# A minibinder for Killer protein

The target is Killer protein from Pseudomonadota.

Target sequence: MIKSFRHKGLKRFYATGSTAGIQPDHAGKLRMQLAALDTASSVEDMDIPGFRLDPLKGKDKGRWSIRVNGNWRMTFEFRDGNAYILDYEDYH

Starting binder sequence: MKELIRIAQRYKEDPGLKELKKKEVDKLAEEFAKGGSSRERIFAALLREGLLVLAEDADNKKAIIDYFSGLYEIAAAYDEKYAEVLEEFVKLLQ

Predicted complex (target, then binder):
């Protein structure tokens, strides 16, 4: 289950469907990725075609990344069947 | 499976498909999750989400087609038994 967010716009989108805090053309992919994260039992369940699941390194070690579109990523921690500290980031 | 095709046909006849209820969406998604594997449960959740968008925002035809086309691609890459049904579903939406 999803437990917490770092990104306020992503949290609003998850909670209400409002695209005010995200890029509107990402809405479909984010819907897919949030539904998958909310259902996943382990991080390996997020190894879905097209998501490009990657472990992060350096200061972000212990976090994971999936690709939303272009350079945009959703990042999170995953433990004990739960996703924490979801962020929505432009990697440029 | 037949229910998914019927939903597409109803959408084609009435793009304001406001009669599709959450209970109907949940029942259809549960059919796709019968195996109970993590992959099947996730696929059912993705299907459920797409059907809710169709039920709640039916006027946004491009967004609906894009979502279900993406779902088809996932199903096809997984070699899921439902890929052919999703392909037909997307064709009916267009």
């Amino acid at each position: 289950m999803i437990k917490s967010f770092r990104h306020k716009g992503l949290k609003r989108f998850y909670a209400t469907g409002s695209t005010a805090g995200i890029q509107p053309d990402h809405a479909g992919k984010l819907r897919m990725q949030l539904a998958a994260l909310d259902t996943a039992s382990s991080v390996e369940d997020m190894d879905i075609p097209g998501f490009r699941l990657d472990p992060l390194k350096g200061k972000d070690k212990g976090r994971w990344s999936i690709r939303v579109n272009g350079n945009w990523r959703m990042t999170f921690e995953f433990r004990d069947g739960n996703a924490y500290i979801l962020d929505y980031e432009d990697y440029h | 499976m037949k229910e998914l095709i019927r939903i597409a046909q109803r959408y084609k006849e009435d793009p304001g498909l406001k009669e599709l209820k959450k209970k109907e969406v949940d029942k259809l998604a549960e059919e796709f999750a019968k195996g109970g594997s993590s992959r099947e449960r996730i696929f059912a959740a993705l299907l459920r989400e797409g059907l809710l968008v169709l039920a709640e925002d039916a006027d946004n035809k491009k967004a609906i087609i894009d979502y279900f086309s993406g779902l088809y691609e996932i199903a096809a890459a997984y070699d899921e038994k439902y890929a052919e049904v999703l392909e037909e579903f997307v064709k009916l939406l267009q």

All structures and binding outcomes here are computational predictions, and none has been measured.

1. I74Y/Y78L is predicted to bind worse than the starting design. Both mutations lie in binder helix 4. Tyrosine at 74 rests against target I48, as isoleucine does, but leucine at 78 gives up the aromatic ring's contact with target P49. Binder L46 also loses target A35 and A36. Aromatic rings often pack well against proline, so losing this one may contribute to the decline. The starting sequence remains the working design.

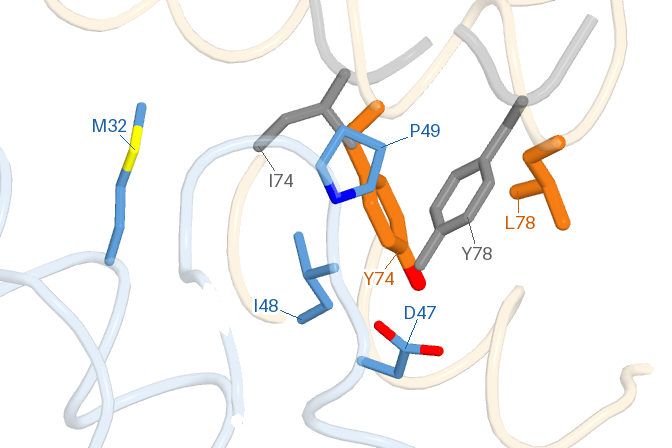
I74Y/Y78L near target M32, D47, I48 and P49, with old side chains in gray, new ones in orange and target residues in blue. Dashes in these pictures mark polar contacts in a single prediction; the text follows the consensus of the predictions, so the two can differ.

2. The modelled interface of G16E/L51Y/G70Q is likely worse than that of the working design. Binder positions 16 and 51, in helices 2 and 3, make no lasting target contact before or after. In helix 4, Q70 packs against target M32, which glycine only grazes. Meanwhile, binder E49 and V53 both lose target R31, which may offset the added packing. The mutations are dropped.

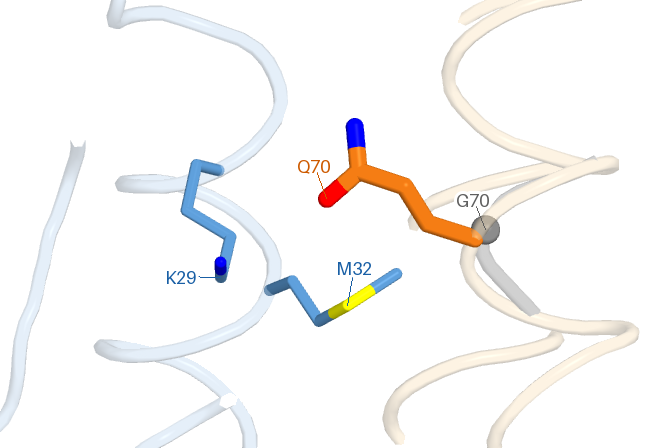
G70Q beside target K29 and M32.

3. It would seem that L52Y leaves predicted affinity about where it was. Neither leucine nor tyrosine at this helix 3 position steadily engages the target, which probably explains why the larger ring makes little difference. Binder E49 picks up a contact with target A35 to no evident benefit, and the working design stands.

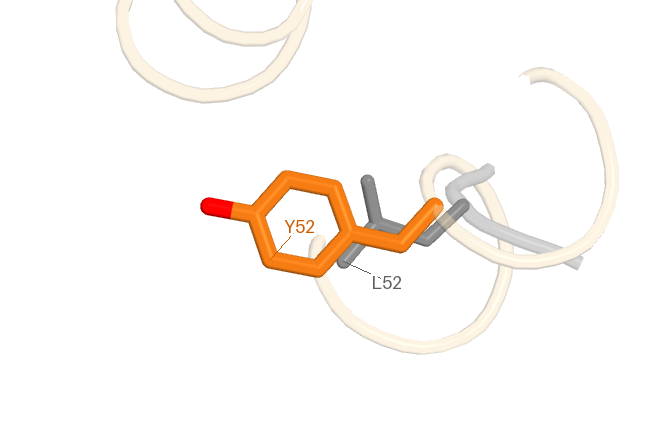
L52Y, with no target residue near enough to be drawn.

4. Introduced into this binder, L46M/E49A is a predicted improvement for binding. In helix 3, M46 keeps leucine's contacts with target M32 and A36 but not A35, while A49 still meets target R31. Binder I42 gains target A40. Flexible methionine may fit this nonpolar surface better than branched leucine, although its effect cannot be separated from that of removing the glutamate. Both mutations enter the working design.

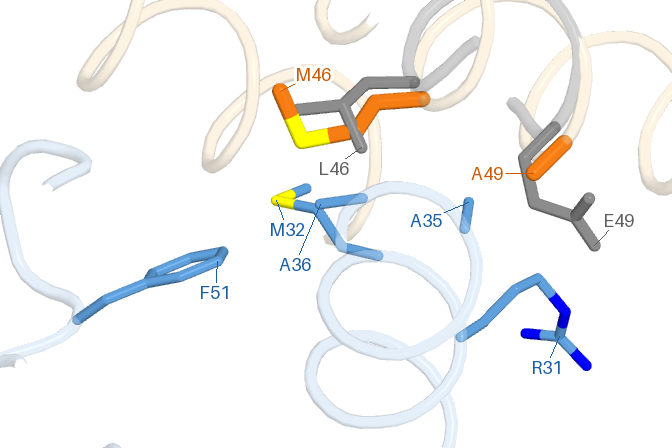
L46M/E49A among target R31, M32, A35, A36 and F51.

5. In the A77Y variant, the binder's computed hold on the target is essentially unchanged. The new helix 4 tyrosine retains contact with target P49 and forms a hydrogen bond to the backbone of target D47. However, binder Y78 loses those same two interactions, and binder I74 loses target I48. One tyrosine appears to take over its neighbour's role, and A77Y is not kept.

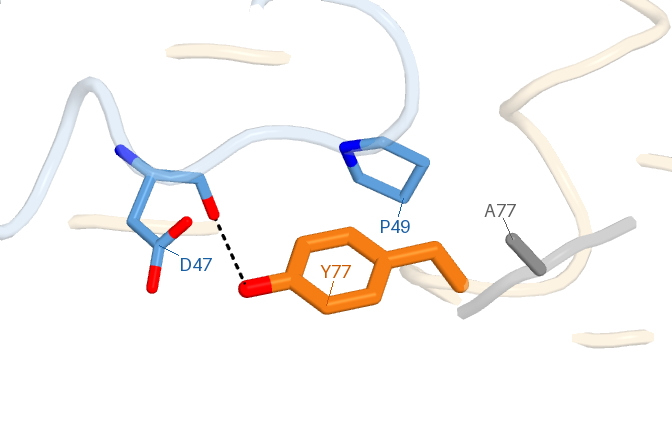
A77Y beside target D47 and P49.

6. For K22I/L52Y/Y78W, predicted affinity improves over the working design. Binder positions 22 and 52 remain without steady target contacts. At 78, tryptophan trades the hydrogen bond to the target D47 backbone for packing across target I48 as well as P49. Elsewhere, binder D57 forms a salt bridge with target R31, and binder S38 and N60 gain hydrogen bonds to target D45 and the P24 backbone, respectively. The broad indole ring is a plausible contributor, though it is not tested alone. All three mutations are carried forward.

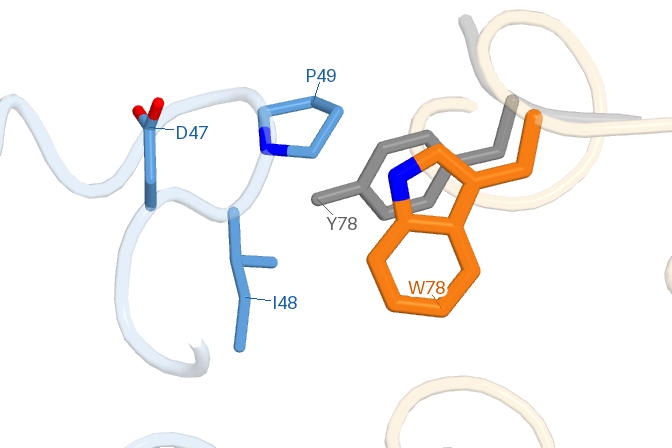
Y78W with target D47, I48 and P49.

7. M46D/K62F/Y67L is predicted to bind worse. Aspartate at 46 places a charge against target M32 and no longer reaches target I48. In helix 4, F62 only brushes target D25, where lysine offers a complementary charge, and L67 loses the ring's contact with target R31. Any of these could hurt, particularly the cost of stripping water from a carboxylate on a nonpolar surface. None is retained.

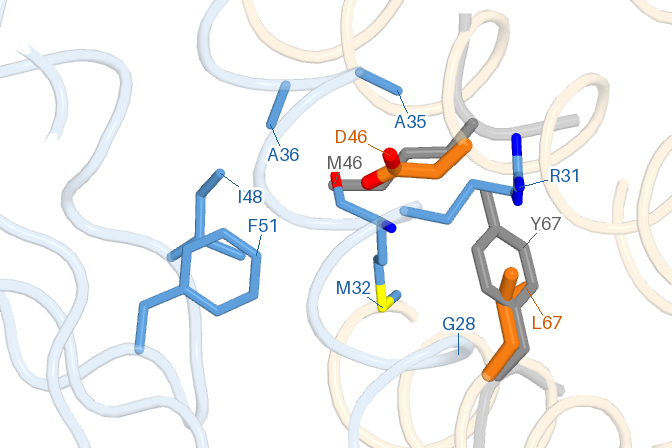
Y67L and M46D among target G28, R31, M32, A35, A36, I48 and F51.

8. The modelled interface of I42H/N60E is likely far worse than that of the working design. Before the change, I42 in binder helix 3 nestles among target A36, T39, A40 and D45, while loop residue N60 bonds to the target P24 backbone. The variant cannot be placed reliably on the target, so there are no new contacts to explain the result. Both mutations are discarded.

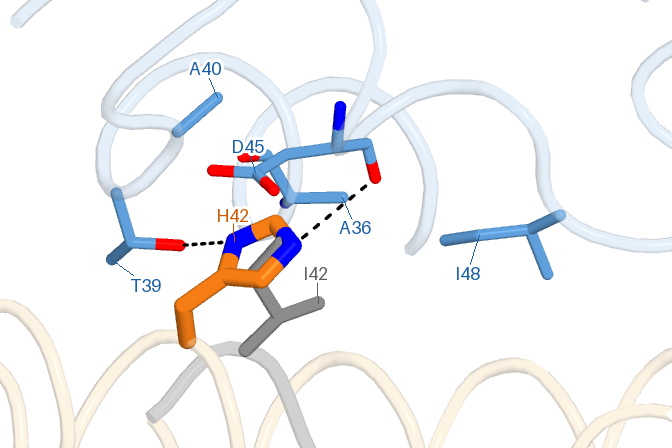
I42H with target A36, T39, A40, D45 and I48.

9. It would seem that R41K/I74E/A77I leaves predicted affinity much lower. Lysine at 41, in helix 3, preserves arginine's charge but loses its hydrogen bond to target S41. Binder E74 loses target I48 and scarcely reaches target P49, and I77 lacks alanine's contact with that proline. Losing a hydrogen bond while bringing charge to a hydrophobic patch probably weakens two regions together. The working design stands.

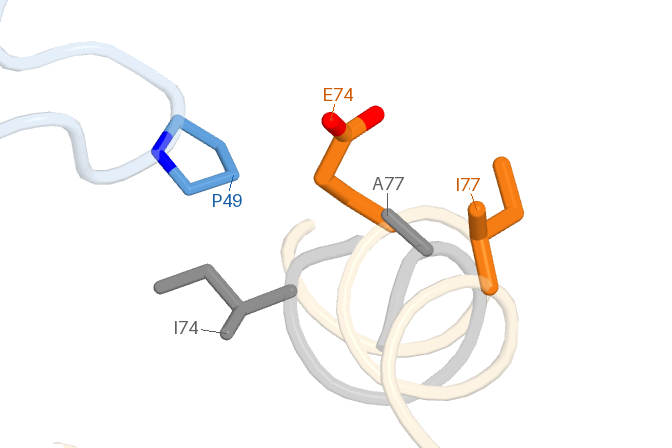
I74E and A77I near target P49, with the old binder laid onto the new pose.

10. Introduced into this binder, S38N/I42S/D57Q is a neutral change for predicted binding. The small S42 gives up most of isoleucine's packing. In helix 3, N38 keeps the hydrogen bond to target D45 and also packs against it. Loop residue Q57 exchanges the salt bridge with target R31 for contact with target A27 and a hydrogen bond to the target G17 backbone. Gains and losses may cancel, and the set is not adopted.

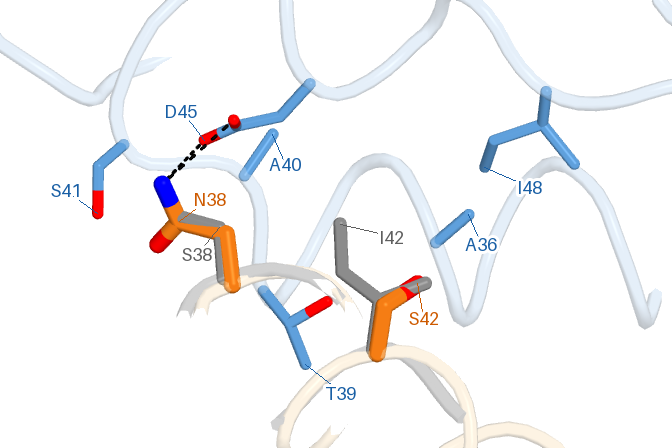
I42S and S38N among target A36, T39, A40, S41, D45 and I48.

11. In the K62H variant, the binder's expected hold on the target is about the same. Histidine loses lysine's contact with target D25, while binder R41 gains a hydrogen bond to the target T39 backbone. Either the lysine contact is worth little or the new bond compensates. The working design keeps K62.

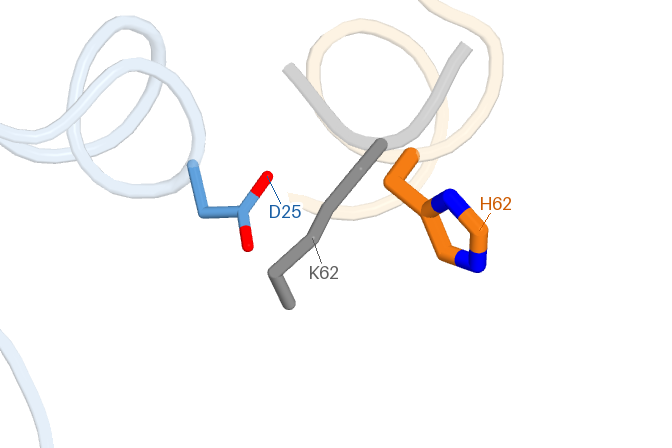
K62H near target D25.

12. For R41M/I42V, predicted affinity declines from the working design. Methionine does not reproduce arginine's hydrogen bond to target S41. Valine, one carbon smaller than isoleucine, retains target A36 and T39 but loses target A40 and D45. The polar links made by binder D57 and N60 also disappear, suggesting that changes here affect how the distant loop sits. Neither mutation is kept.

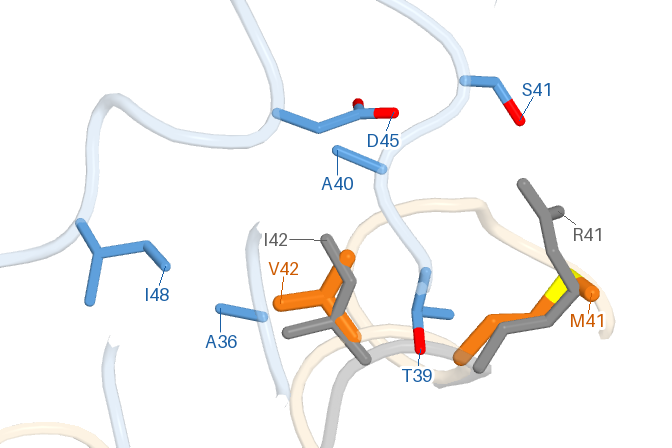
I42V and R41M among target A36, T39, A40, S41, D45 and I48.

13. M46I/A63N/I74F is predicted to bind far worse. Binder I46 keeps target M32 but contacts target A36 in place of I48. In helix 4, N63 loses alanine's light touch on target A27 and G28, while F74 still covers target I48 and P49. Binder N60 and L71 also lose contacts. Altered side-chain shapes may disturb the fit, but the contacts do not single out a cause. The set is dropped.

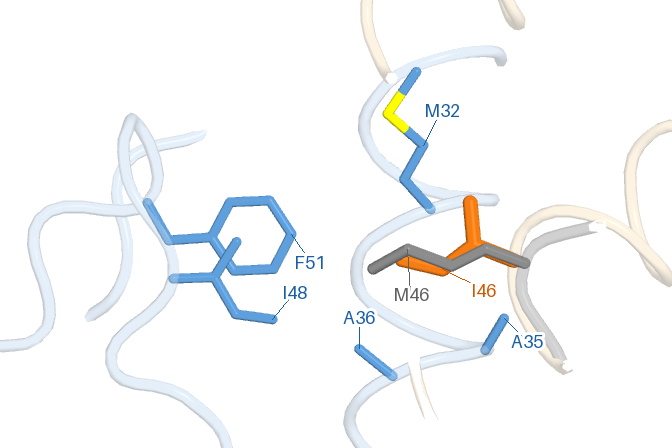
M46I among target M32, A35, A36, I48 and F51.

14. The modelled interface of M46I/A63S/Y67Q is likely much worse than that of the working design. Binder I46 meets target M32, A36 and I48, and S63 makes only glancing contacts. Binder Q67 leaves target G28 and R31 and forms hydrogen bonds to target K29 and the P49 backbone. The binder shifts, losing the polar links of its R41, D57 and N60. The new bonds apparently cannot make up for the original arrangement, and the working design stands.

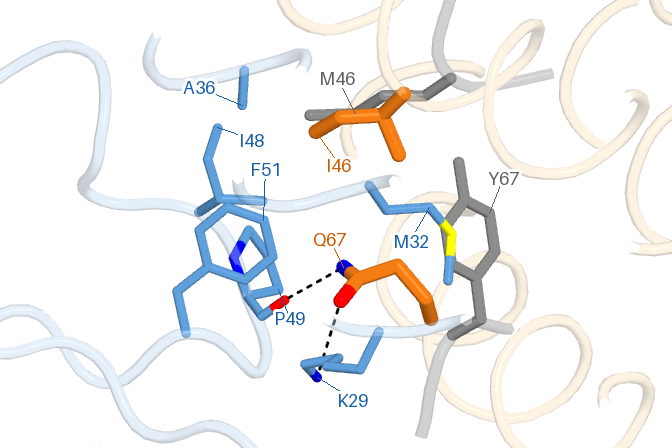
Y67Q and M46I with target K29, M32, A36, I48, P49 and F51, the old binder superimposed on the new pose.

15. It would seem that Y67F leaves predicted affinity higher. Phenylalanine lies against target G28, R31 and M32, just as tyrosine does, so the contacts alone do not explain the gain. The only chemical difference is the hydroxyl group, whose removal may avoid the cost of partly burying a polar group while preserving the ring's packing. Y67F joins the working design.

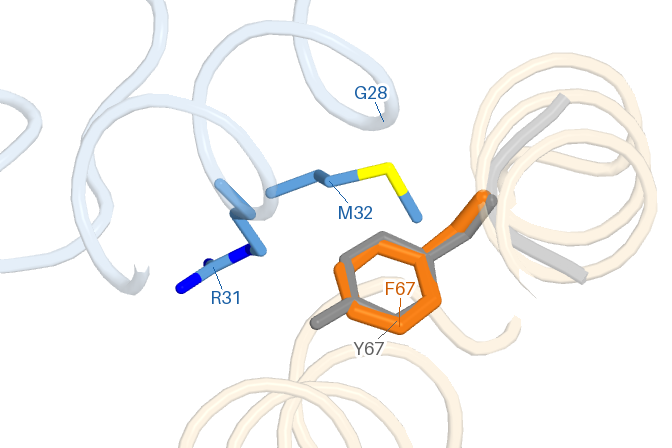
Y67F against target G28, R31 and M32.

16. Introduced into this binder, R41H is a large setback for predicted binding. The shorter histidine loses the hydrogen bond to target S41 and only skims target T39. Binder S38, M46 and D57 also lose their links to target D45, I48 and R31, respectively. This single mutation isolates position 41 and suggests that arginine's reach and hydrogen-bonding geometry help seat the wider interface. R41 stays.

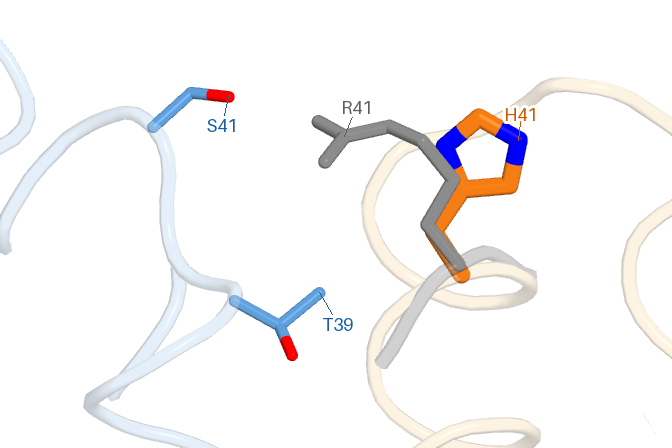
R41H near target T39 and S41.

17. In the K62R variant, the binder's modelled hold on the target is effectively unchanged. Arginine contacts target D25 as lysine does and carries the same charge. Together with the neutral result for histidine, this suggests a fairly tolerant position. The mutation is not adopted.

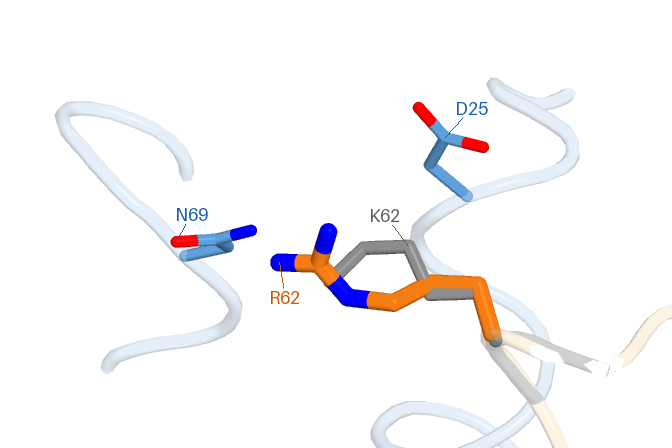
K62R with target D25 and N69.

18. For V53Q/F67T/I74W, predicted affinity falls far below that of the working design. In helix 3, Q53 replaces valine's packing on target R31 with a hydrogen bond and reaches target A27 and G28, while binder D57 loses its salt bridge. Binder T67 retains only target M32, and W74 keeps target I48 and P49. Removing the ring at 67 is a plausible cause, though the other mutations may share responsibility. All are discarded.

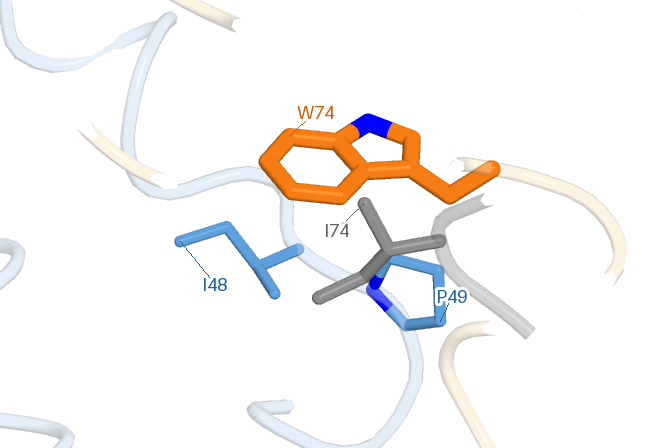
I74W beside target I48 and P49, with the old binder laid onto the new pose.

19. A49M/F67W is predicted to bind worse. Methionine at 49 packs against target R31 and A35, which alanine now hardly reaches. Tryptophan at 67 keeps target G28 and M32 but loses target R31, and binder M46 and L71 lose target I48 and M32, respectively. The added bulk may disrupt neighbouring packing. Neither mutation is carried forward.

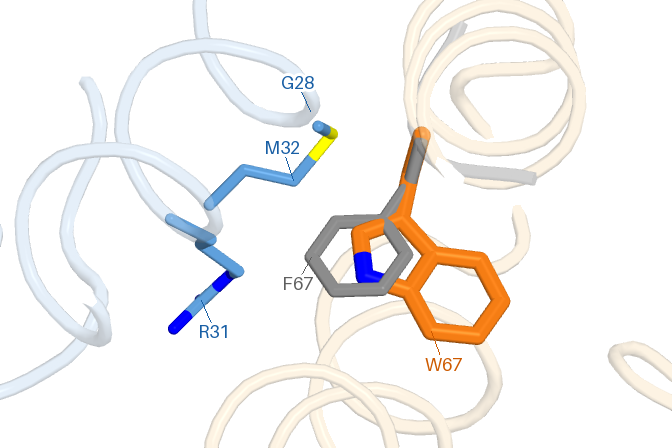
F67W against target G28, R31 and M32.

The best design is the one reached in step 15. It carries K22I/L46M/E49A/L52Y/Y67F/Y78W and is predicted to bind far better than the starting binder.

Final binder sequence: MKELIRIAQRYKEDPGLKELKIKEVDKLAEEFAKGGSSRERIFAAMLRAGLYVLAEDADNKKAIIDFFSGLYEIAAAWDEKYAEVLEEFVKLLQ

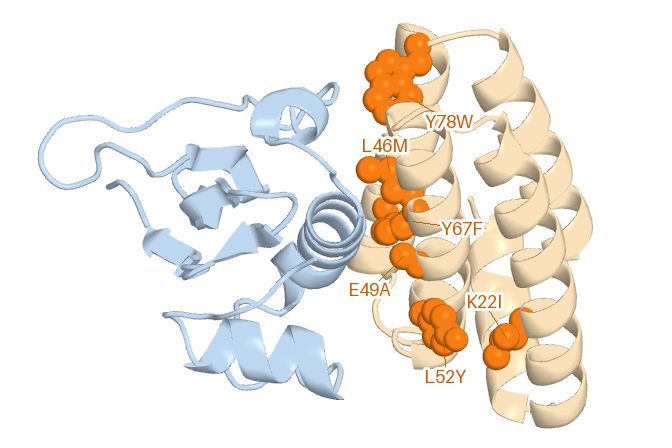
The final complex, with the target in pale blue, the binder in pale orange and side chains that differ from the start as orange spheres.

The predictions favor a closely fitted nonpolar face on binder helices 3 and 4. Phenylalanine at 67 covers target G28, R31 and M32, and is the only improvement traced to a single mutation. Methionine at 46 spans target M32 and I48, while binder I74 and W78 cover target I48 and P49. Support for these three comes from combined mutations, as does that for alanine at 49 and 63. Binder I42 packs around target A36 and T39, although serine is tolerated there in one combination.

Among polar residues, the predictions most clearly favor binder R41, hydrogen-bonded to target S41, since every variant replacing it fares worse. Binder S38, D57 and N60 add links to target D45, R31 and the P24 backbone, respectively, with some room for exchange at 38 and 57. Binder positions 52 and 62 tolerate the single substitutions tried.

The combined mutations argue against acidic side chains at binder positions 46 and 74, aromatic bulk at 74, and either a nonaromatic residue or tryptophan at 67. Against this target, added contacts tend to bring no predicted benefit when they displace the packing and hydrogen bonds already in place.